How does an antibody grip a surface made mostly of β-strands and rich in polar side chains? Every polar group it buries gives up water and needs a new partner, while the few greasy and aromatic patches need a close fit. That is the problem posed by this site on a lactococcin 972 family bacteriocin from Staphylococcus.

The target sequence, possibly one domain of the protein, is: MQKGRKSGGYWIRGTTNKSVISKYKHYTHQGHASVINGNGTHKSGGWKAKGHWSDAVLKRTKHGNEAFYDHT

The starting antibody Fv is: VH: EVQLVESGGGLVKPGGSLRLSCAASGFTFSRYYMSWVRQTPEKRLEWVATIFVGDGGTYFPDSVQGRFTISRDNAKNSLYLQMNSLRAEDTAVYYCARIMEGSSGLTFDSWGQGTTVTVSS VL: DIVMTQTPLSLSVTPGQPASISCKSSQSSLYEDVEDRYNWYLQKPGQSPQLLIYLVSNRFSGVPDRFSGSGSGTDFTLKISRVEAEDVGVYYCLQTTQFPYTFGGGTKVEIK

Folding the sequences together gives this model.
């Protein structure tokens, strides 16, 4: 798991033993987090207002797990 | 008011290459995942490629993996599909599609008019 | 690959009568919290596909309430409570539960 400031927000992302995770909030704009696993299953945390967390958590696969963030 | 306009289709021989473009307007292009979906002469719909936002990934079915590349230019509000090593079974109408904002399902909520690709000797 | 089987292949309906279209998945979803990645599209004559129903049962903006979606597991249904002339076209279901994302073969709806 990695975390830190990204593009005017805070991004928490990575894999655990069981999950692929993306959590993002932007301090001044809308923020969005999403994940996809190696089977092609996708999950979005939805767009959230400034200061609110967008959270996506999905069961991981062995390979092909990706975490994403975006902001306006 | 959302508009997606594809271009670049044409006739090409097997083994050839073609690059499709999609011009987007009426929405903030950089915030949306985008896809290509094709319709065969038999009217079957087939997912071809998806591109996420930001540094996001690109995804393809095995049938085009390694031959097709999807890309975007957010400054130009444009989506691209580079098609290499074309085969007869790639003959189709190619649609540019926008994926619904914030949906966990990869839902195509807007479609362009399509551009026709014919792969024939 | 997940095969999405639609029935019937075609349907001829008297205006004002109901219609029902079935979509069956060859596999259930791999994940309990991802059982609803099923959409319905309509392609009217000479037009591109348009979204009707997403996540099994949600009507897209502007879609009349005579359209409804339901289903679970591997069995999904689109219903039109009273078919109108503007509803003519080919209906497709889509699964996005896993790669490759696959459409059903289509159901053509016509007016008698």
């Amino acid at each position: 798991m990695q975390k830190g400031r990204k593009s005017g927000g805070y991004w928490i992302r990575g894999t655990t033993n069981k999950s692929v995770i993306s959590k993002y909030k932007h301090y001044t704009h809308q923020g969005h987090a999403s994940v996809i696993n190696g089977n092609g299953t996708h999950k979005s945390g939805g767009w959230k207002a400034k200061g609110h967390w967008s959270d996506a958590v999905l069961k991981r696969t062995k390979h092909g797990n990706e975490a994403f963030y975006d902001h306006t | 008011e959302v508009q997606l306009v594809e271009s670049g289709g044409g006739l090409v021989k097997p083994g050839g290459s073609l690059r499709l473009s999609c011009a987007a307007s009426g929405f903030t292009f950089s915030r949306y995942y985008m896809s290509w979906v094709r319709q065969t002469p038999e009217k079957r719909l087939e997912w071809v490629a998806t591109i996420f936002v930001g540094d996001g990934g690109t995804y393809f079915p095995d049938s085009v993996q390694g031959r097709f590349t999807i890309s975007r230019d957010n400054a130009k509000n444009s989506l691209y599909l580079q098609m290499n090593s074309l085969r007869a079974e790639d003959t189709a109408v190619y649609y540019c599609a926008r994926i619904m904002e914030g949906s966990s399902g990869l839902t195509f909520d807007s479609w362009g008019q399509g551009t026709t690709v014919t792969v024939s000797s | 690959d997940i095969v999405m089987t639609q029935t019937p292949l075609s349907l001829s309906v008297t205006p004002g009568q109901p219609a029902s279209i079935s979509c069956k998945s060859s596999q259930s979803s791999l994940y309990e919290d991802v059982e609803d990645r099923y959409n319905w599209y309509l392609q009217k004559p000479g037009q591109s596909p348009q979204l009707l129903i997403y996540l099994v049962s949600n009507r897209f903006s502007g879609v009349p309430d005579r359209f409804s979606g339901s289903g679970s597991g591997t069995d999904f249904t689109l219903k039109i409570s009273r078919v109108e002339a503007e509803d003519v076209g080919v209906y497709y279901c889509l699964q996005t539960t896993q790669f490759p994302y696959t459409f059903g073969g289509g159901t053509k709806v016509e007016i008698k």

All structures and binding effects described here are computed, and none has been measured. Numbering runs sequentially along each chain. Binder residues are called heavy or light, and all others belong to the target. Each step modifies the current lead, the best design so far.

The first step pairs heavy G102V with light Y101G. Heavy Gly102 hydrogen-bonds to Ser44 through its backbone, while light Tyr101 lies against Gly40 and bonds to its backbone. Is binding preserved? No, it is predicted to fall sharply, and the complex cannot be modelled reliably. Valine may crowd the loop, or the missing ring may leave a hole, but this pair cannot separate the two.

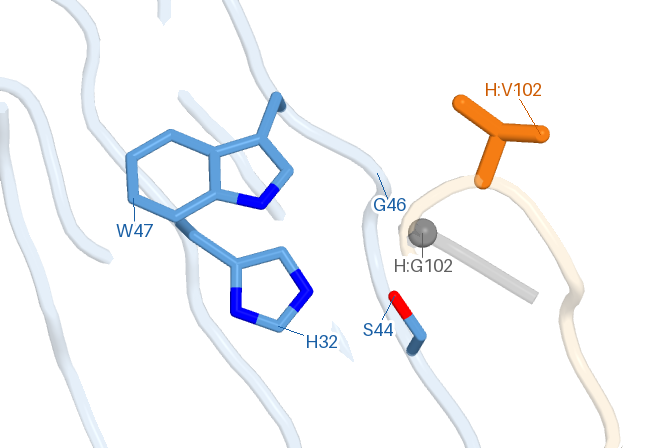
Heavy G102V laid onto the earlier pose near His32, Ser44, Gly46 and Trp47, with the old side chain gray, the new one orange and target residues blue. Each close-up shows one of several predicted models, with close polar atoms joined by dashes; the discussion ignores those that don't recur across predictions.

Light Asp33 forms a salt bridge with Lys43. If we swap in light D33M, does the binder hold on any differently? Yes, it is predicted to lose hold. Methionine only grazes Lys43, and although heavy Phe52 gains contact with Ile36, that probably cannot repay the lost charge pairing.

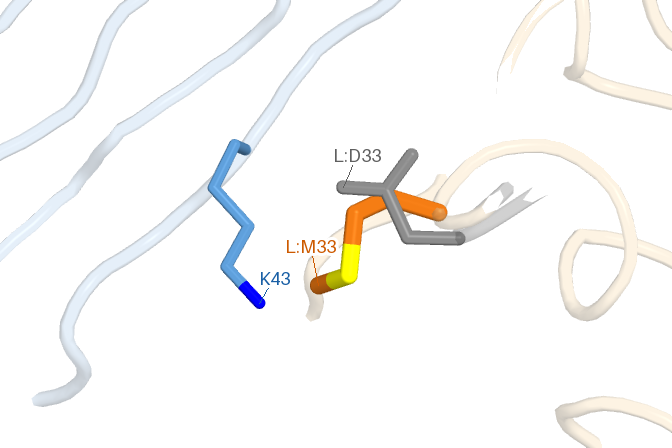
Light D33M beside Lys43.

Heavy Val53 rests against Asp70, and heavy Glu101 both packs against and hydrogen-bonds to Trp47. Which direction does binding move with heavy V53Y and E101W together? Steeply downward in the prediction, with no dependable pose. The large rings may not fit, though neither can be blamed individually.

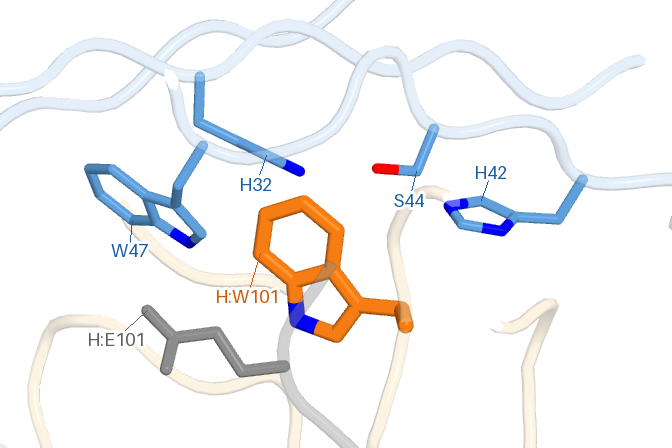
Heavy E101W laid onto the earlier pose near His32, His42, Ser44 and Trp47.

Light Y101T alone changes the tyrosine that covers Gly40 and bonds to its backbone. Is binding preserved? No, it is predicted to be greatly reduced, and no credible pose emerges. Glycine leaves the target's backbone exposed, and threonine, despite having a hydroxyl, is probably too short to reach it.

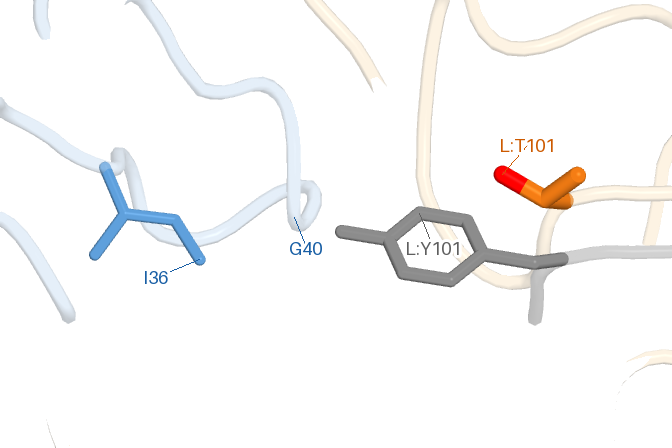
Light Y101T near Ile36 and Gly40.

Heavy Leu106 packs against His42. Does heavy L106Y change the binder's hold? Yes, the modelled hold is far weaker. Tyrosine still meets His42, and heavy Phe52 picks up Ile36, so the contacts do not explain the drop. The larger ring may strain a space that suits leucine.

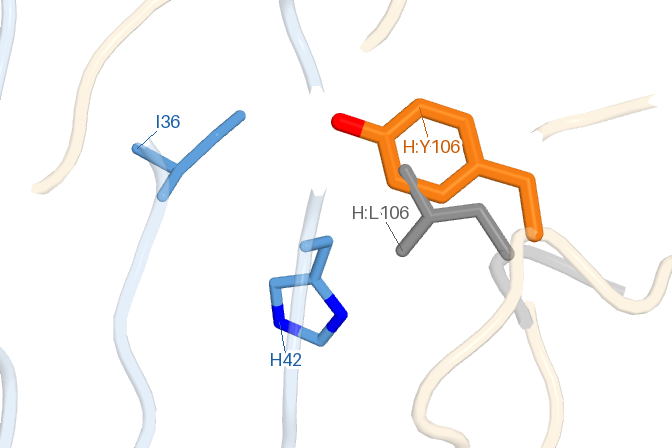
Heavy L106Y near Ile36 and His42.

Heavy Ser104 bonds to His42 through its own backbone and also bonds to the backbone of Ser44. Which way does binding move with heavy S104G? Far downward, by prediction. Glycine scarcely reaches His42, and heavy Gly102 loses its bond to Ser44, although heavy Phe52 gains Ile36. Removing the hydroxyl and adding flexibility probably unsettles this stretch of CDR-H3.

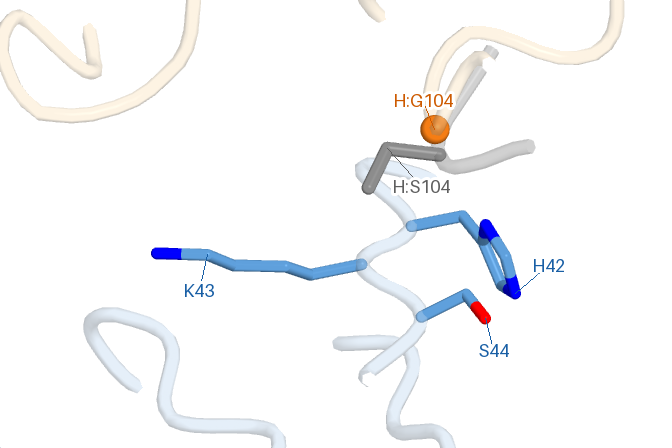
Heavy S104G beside His42, Lys43 and Ser44.

Light Phe99 lies over Asn39 and Gly40 and makes a backbone-to-backbone bond with Asn39. Is binding preserved in light F99Y? No, the computed loss is large. The local contacts survive, but the heavy chain rearranges: it gains contacts with His32, Trp47 and Asp70, while heavy Glu101 loses its bond to Trp47 and heavy Ser104 its bond to His42. The added hydroxyl may be hard to accommodate, with effects that spread across the interface.

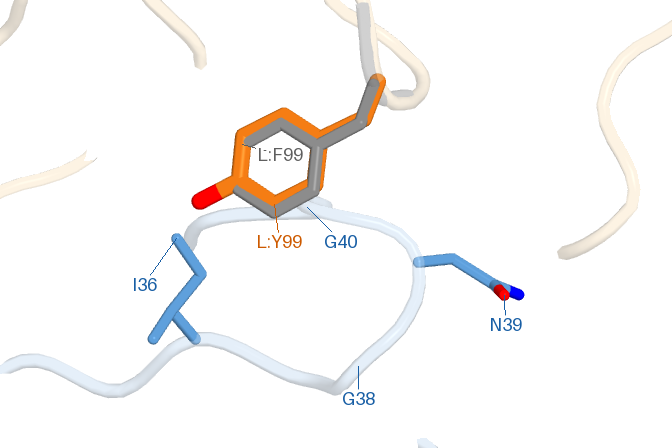
Light F99Y near Ile36, Gly38, Asn39 and Gly40.

Heavy Tyr59 packs against Ile36, while heavy Ser103 only brushes His42 and Ser44. If we introduce heavy Y59L and S103Y, does the binder hold differently? Yes, it is predicted to lose much of its hold, and its placement becomes uncertain. Poorer cover of Ile36 or crowding in CDR-H3 could each be responsible.

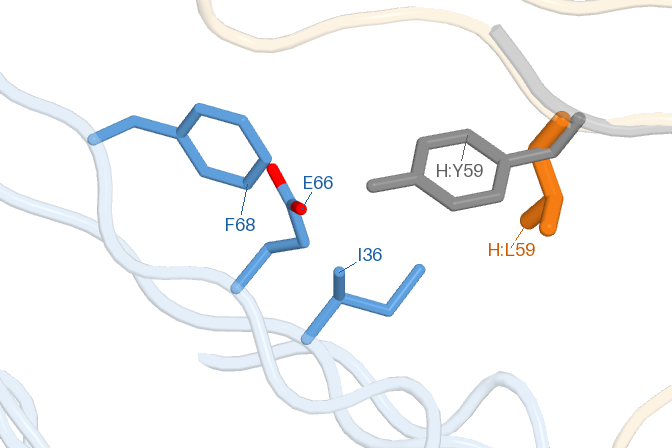
Heavy Y59L laid onto the earlier pose near Ile36, Glu66 and Phe68.

Light Tyr31 hydrogen-bonds to Asn37 and Asn39 and packs against Thr41 and Lys59. Which direction does binding move with light Y31D? Upward in the prediction, and this variant becomes the current lead. Aspartate makes only glancing contact with Leu58 and Lys59, so direct contacts do not account for the gain. A negative charge near Lys59 may help, or the smaller residue may let CDR-L1 settle more comfortably.

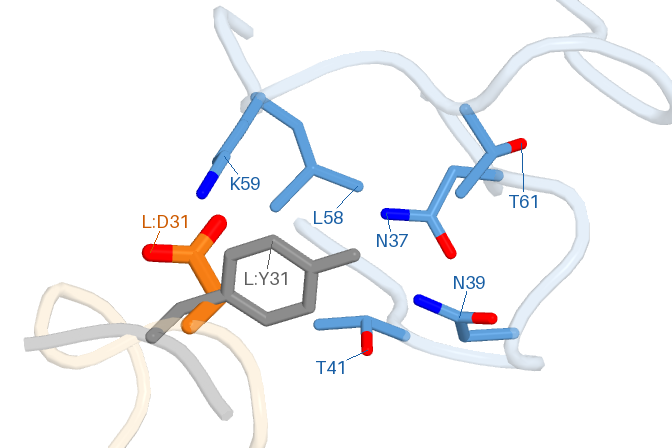
Light Y31D among Asn37, Asn39, Thr41, Leu58, Lys59 and Thr61.

Heavy G102S gives a small polar side chain to the glycine whose backbone bonds to Ser44. Is binding preserved? Preserved and improved, according to the prediction, so the replacement joins light Y31D in the current lead. Serine has no steady target contact here, and light Tyr101 stops packing on Gly40. However, heavy Arg31 and heavy Gly54 gain backbone bonds to Trp47 and Asp70, respectively, and heavy Tyr33 meets His32. Serine may act indirectly, by restricting the loop's shape.

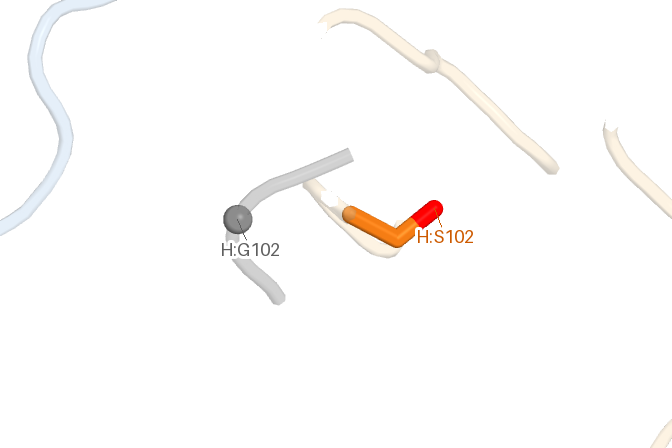
Heavy G102S, with the old binder laid onto the new pose and no target residue close enough to draw.

Heavy Arg31 now bonds to Gln30 and Trp47 and packs on the latter, while light Gln98 just skims Asn39, Gly40 and Thr41. With heavy R31K and light Q98R, does the binder hold differently? Yes, it is predicted to hold better, and both are carried into the current lead.

Heavy Lys31 keeps the arginine's contacts and adds Thr72, and light Arg98 packs against Asn39. CDR-L1 also adjusts: light Leu30 leaves Asn39, light Asp31 bonds through its backbone to Lys59, and light Glu32 bonds to Asn39 and Thr41. This polar network may explain the gain, but neither replacement can be credited alone.

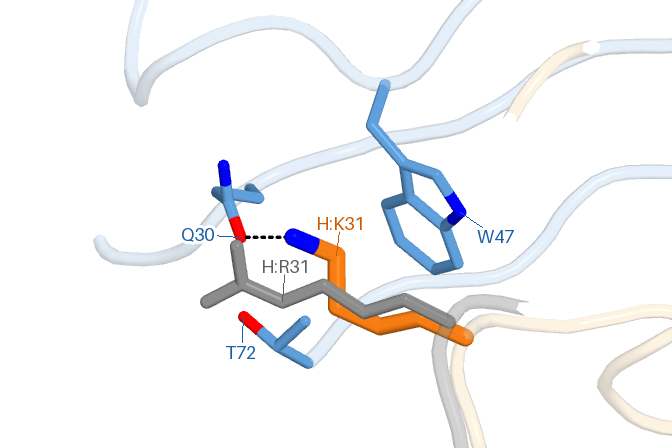
Heavy R31K near Gln30, Trp47 and Thr72.

In the current lead, light Tyr101 still bonds to the backbone of Gly40. Which way does binding move with light Y101N? Downward, in the model. Asparagine finds no lasting target contact. Light Phe99 gains a backbone bond to Gly40, but heavy Ser104 loses its contacts with His42, Lys43 and Ser44. As with threonine, polarity seems a poor substitute for tyrosine's reach and bulk.

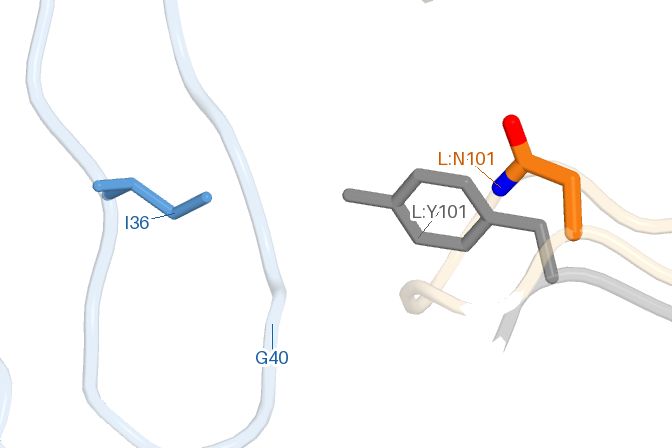
Light Y101N near Ile36 and Gly40.

Heavy Gly54 bonds to Asp70 through its backbone, and heavy Gly57 lies at the fringe of Phe68. Is binding preserved with heavy G54R and G57L? No, it is predicted to drop greatly, even though arginine forms a salt bridge with Asp70 and leucine packs on Phe68. Heavy Val53 leaves Asp70, heavy Ser104 loses its bond to His42, and heavy Glu101 trades packing on Trp47 for bonds to His32 and Ser44. One or both glycines may be needed for CDR-H2 to sit properly.

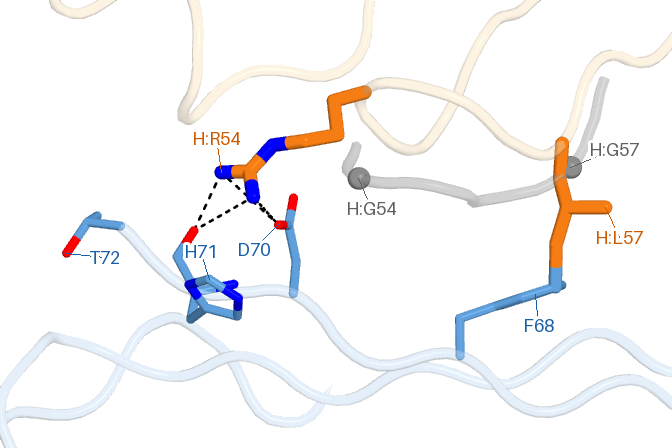
Heavy G54R and G57L near Phe68, Asp70, His71 and Thr72.

Heavy Ser104 now packs on Lys43 as well as bonding to His42 and Ser44. Does heavy S104G alter the hold of the current lead? Yes, the predicted hold weakens. Glycine again makes little contact with His42. Heavy Glu101 and heavy Ser103 find new bonds to Trp47 and Ser44, but light Asp31 and light Glu32 lose their bonds to Lys59, Asn39 and Thr41. In both backgrounds, the serine appears to steady contacts beyond its own.

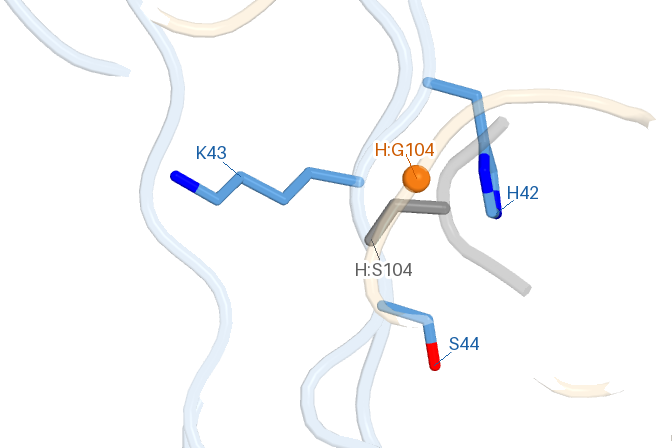
Heavy S104G in the current lead, beside His42, Lys43 and Ser44.

Heavy Ser103 has only faint contact with His42 and Ser44. Which direction does binding take with heavy S103G? The prediction points downward. Glycine has no stable target contact, heavy Ser104 loses its bond to His42, and heavy Phe52 leaves Phe68. Heavy Glu101 shifts from Trp47 toward His32 and Ser44, and heavy Val53 meets His32. A residue that hardly touches the target may still keep its loop in shape.

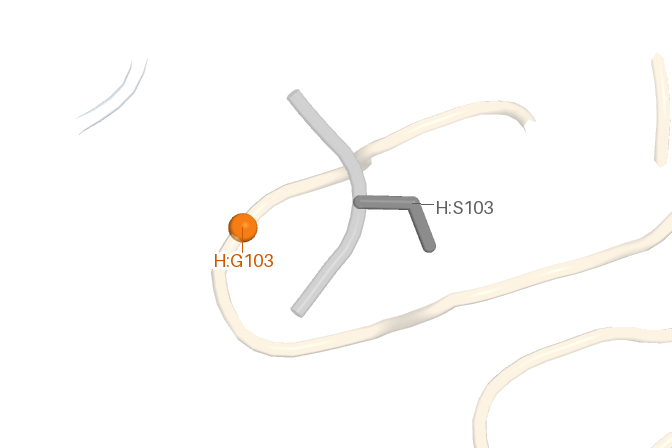
Heavy S103G, with the old binder laid onto the new pose and no target residue near enough to draw.

Light Glu32 packs against and hydrogen-bonds to Asn39 and Thr41. Is binding preserved in light E32R? No, the predicted reduction is large, and the pose shifts. Arginine merely grazes Phe68, while heavy Lys31, Phe52 and Val53 lose their packing on Thr72, Phe68 and Asp70, respectively. A long, positive hydrogen-bond donor probably cannot stand in for a carboxylate acceptor on a face that already carries lysines.

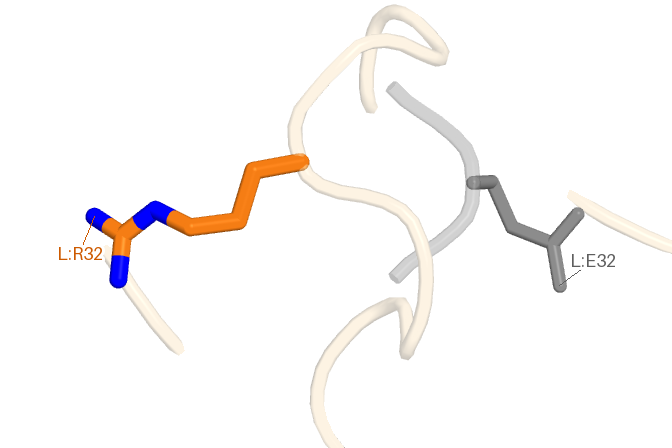
Light E32R, with the old binder laid onto the new pose and no target residue within drawing range.

The best design overall therefore carries heavy R31K and G102S with light Y31D and Q98R. It is predicted to bind far better than the start, with a confidently modelled interface in which heavy Ser102 now packs on Gly46 and bonds to the backbone of Trp47.

Its sequence is: VH: EVQLVESGGGLVKPGGSLRLSCAASGFTFSKYYMSWVRQTPEKRLEWVATIFVGDGGTYFPDSVQGRFTISRDNAKNSLYLQMNSLRAEDTAVYYCARIMESSSGLTFDSWGQGTTVTVSS VL: DIVMTQTPLSLSVTPGQPASISCKSSQSSLDEDVEDRYNWYLQKPGQSPQLLIYLVSNRFSGVPDRFSGSGSGTDFTLKISRVEAEDVGVYYCLQTTRFPYTFGGGTKVEIK

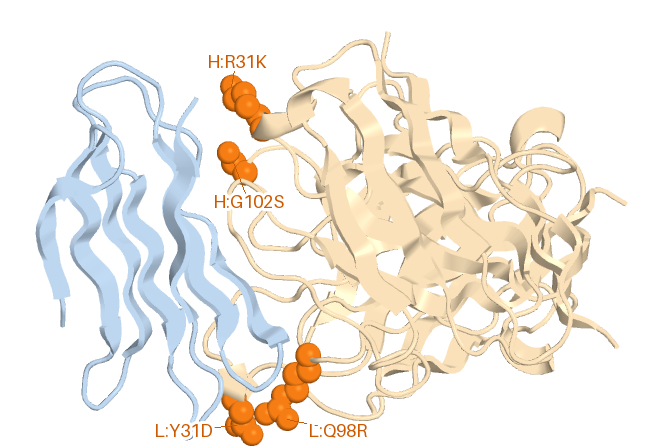
The whole final complex, with the target pale blue, the binder pale orange and side chains that differ from the start as orange spheres.

So what does this target want? The predictions favor close recognition of the stretch from Asn39 to Ser44, much of it through backbone bonds. Light Phe99 and Tyr101 suit the exposed Asn39–Gly40 region, the former without a hydroxyl and the latter with its full reach. Around His42, the favored design has heavy Tyr33 and Phe52, an aliphatic heavy Leu106, and small serines at heavy 102 to 104.

Acidic residues are favored at light 31 to 33, facing Lys59, Asn39, Thr41 and Lys43. Heavy Lys31 beside Trp47 and light Arg98 beside Asn39 are supported only as a pair.

The predictions argue against shortening light Tyr101, removing the negative charge at light 32 or 33, putting glycine in place of the CDR-H3 serines, and enlarging heavy Leu106 or both heavy Gly54 and Gly57. On this surface, they favor keeping the backbone bonds in register over adding contacts with bulky side chains.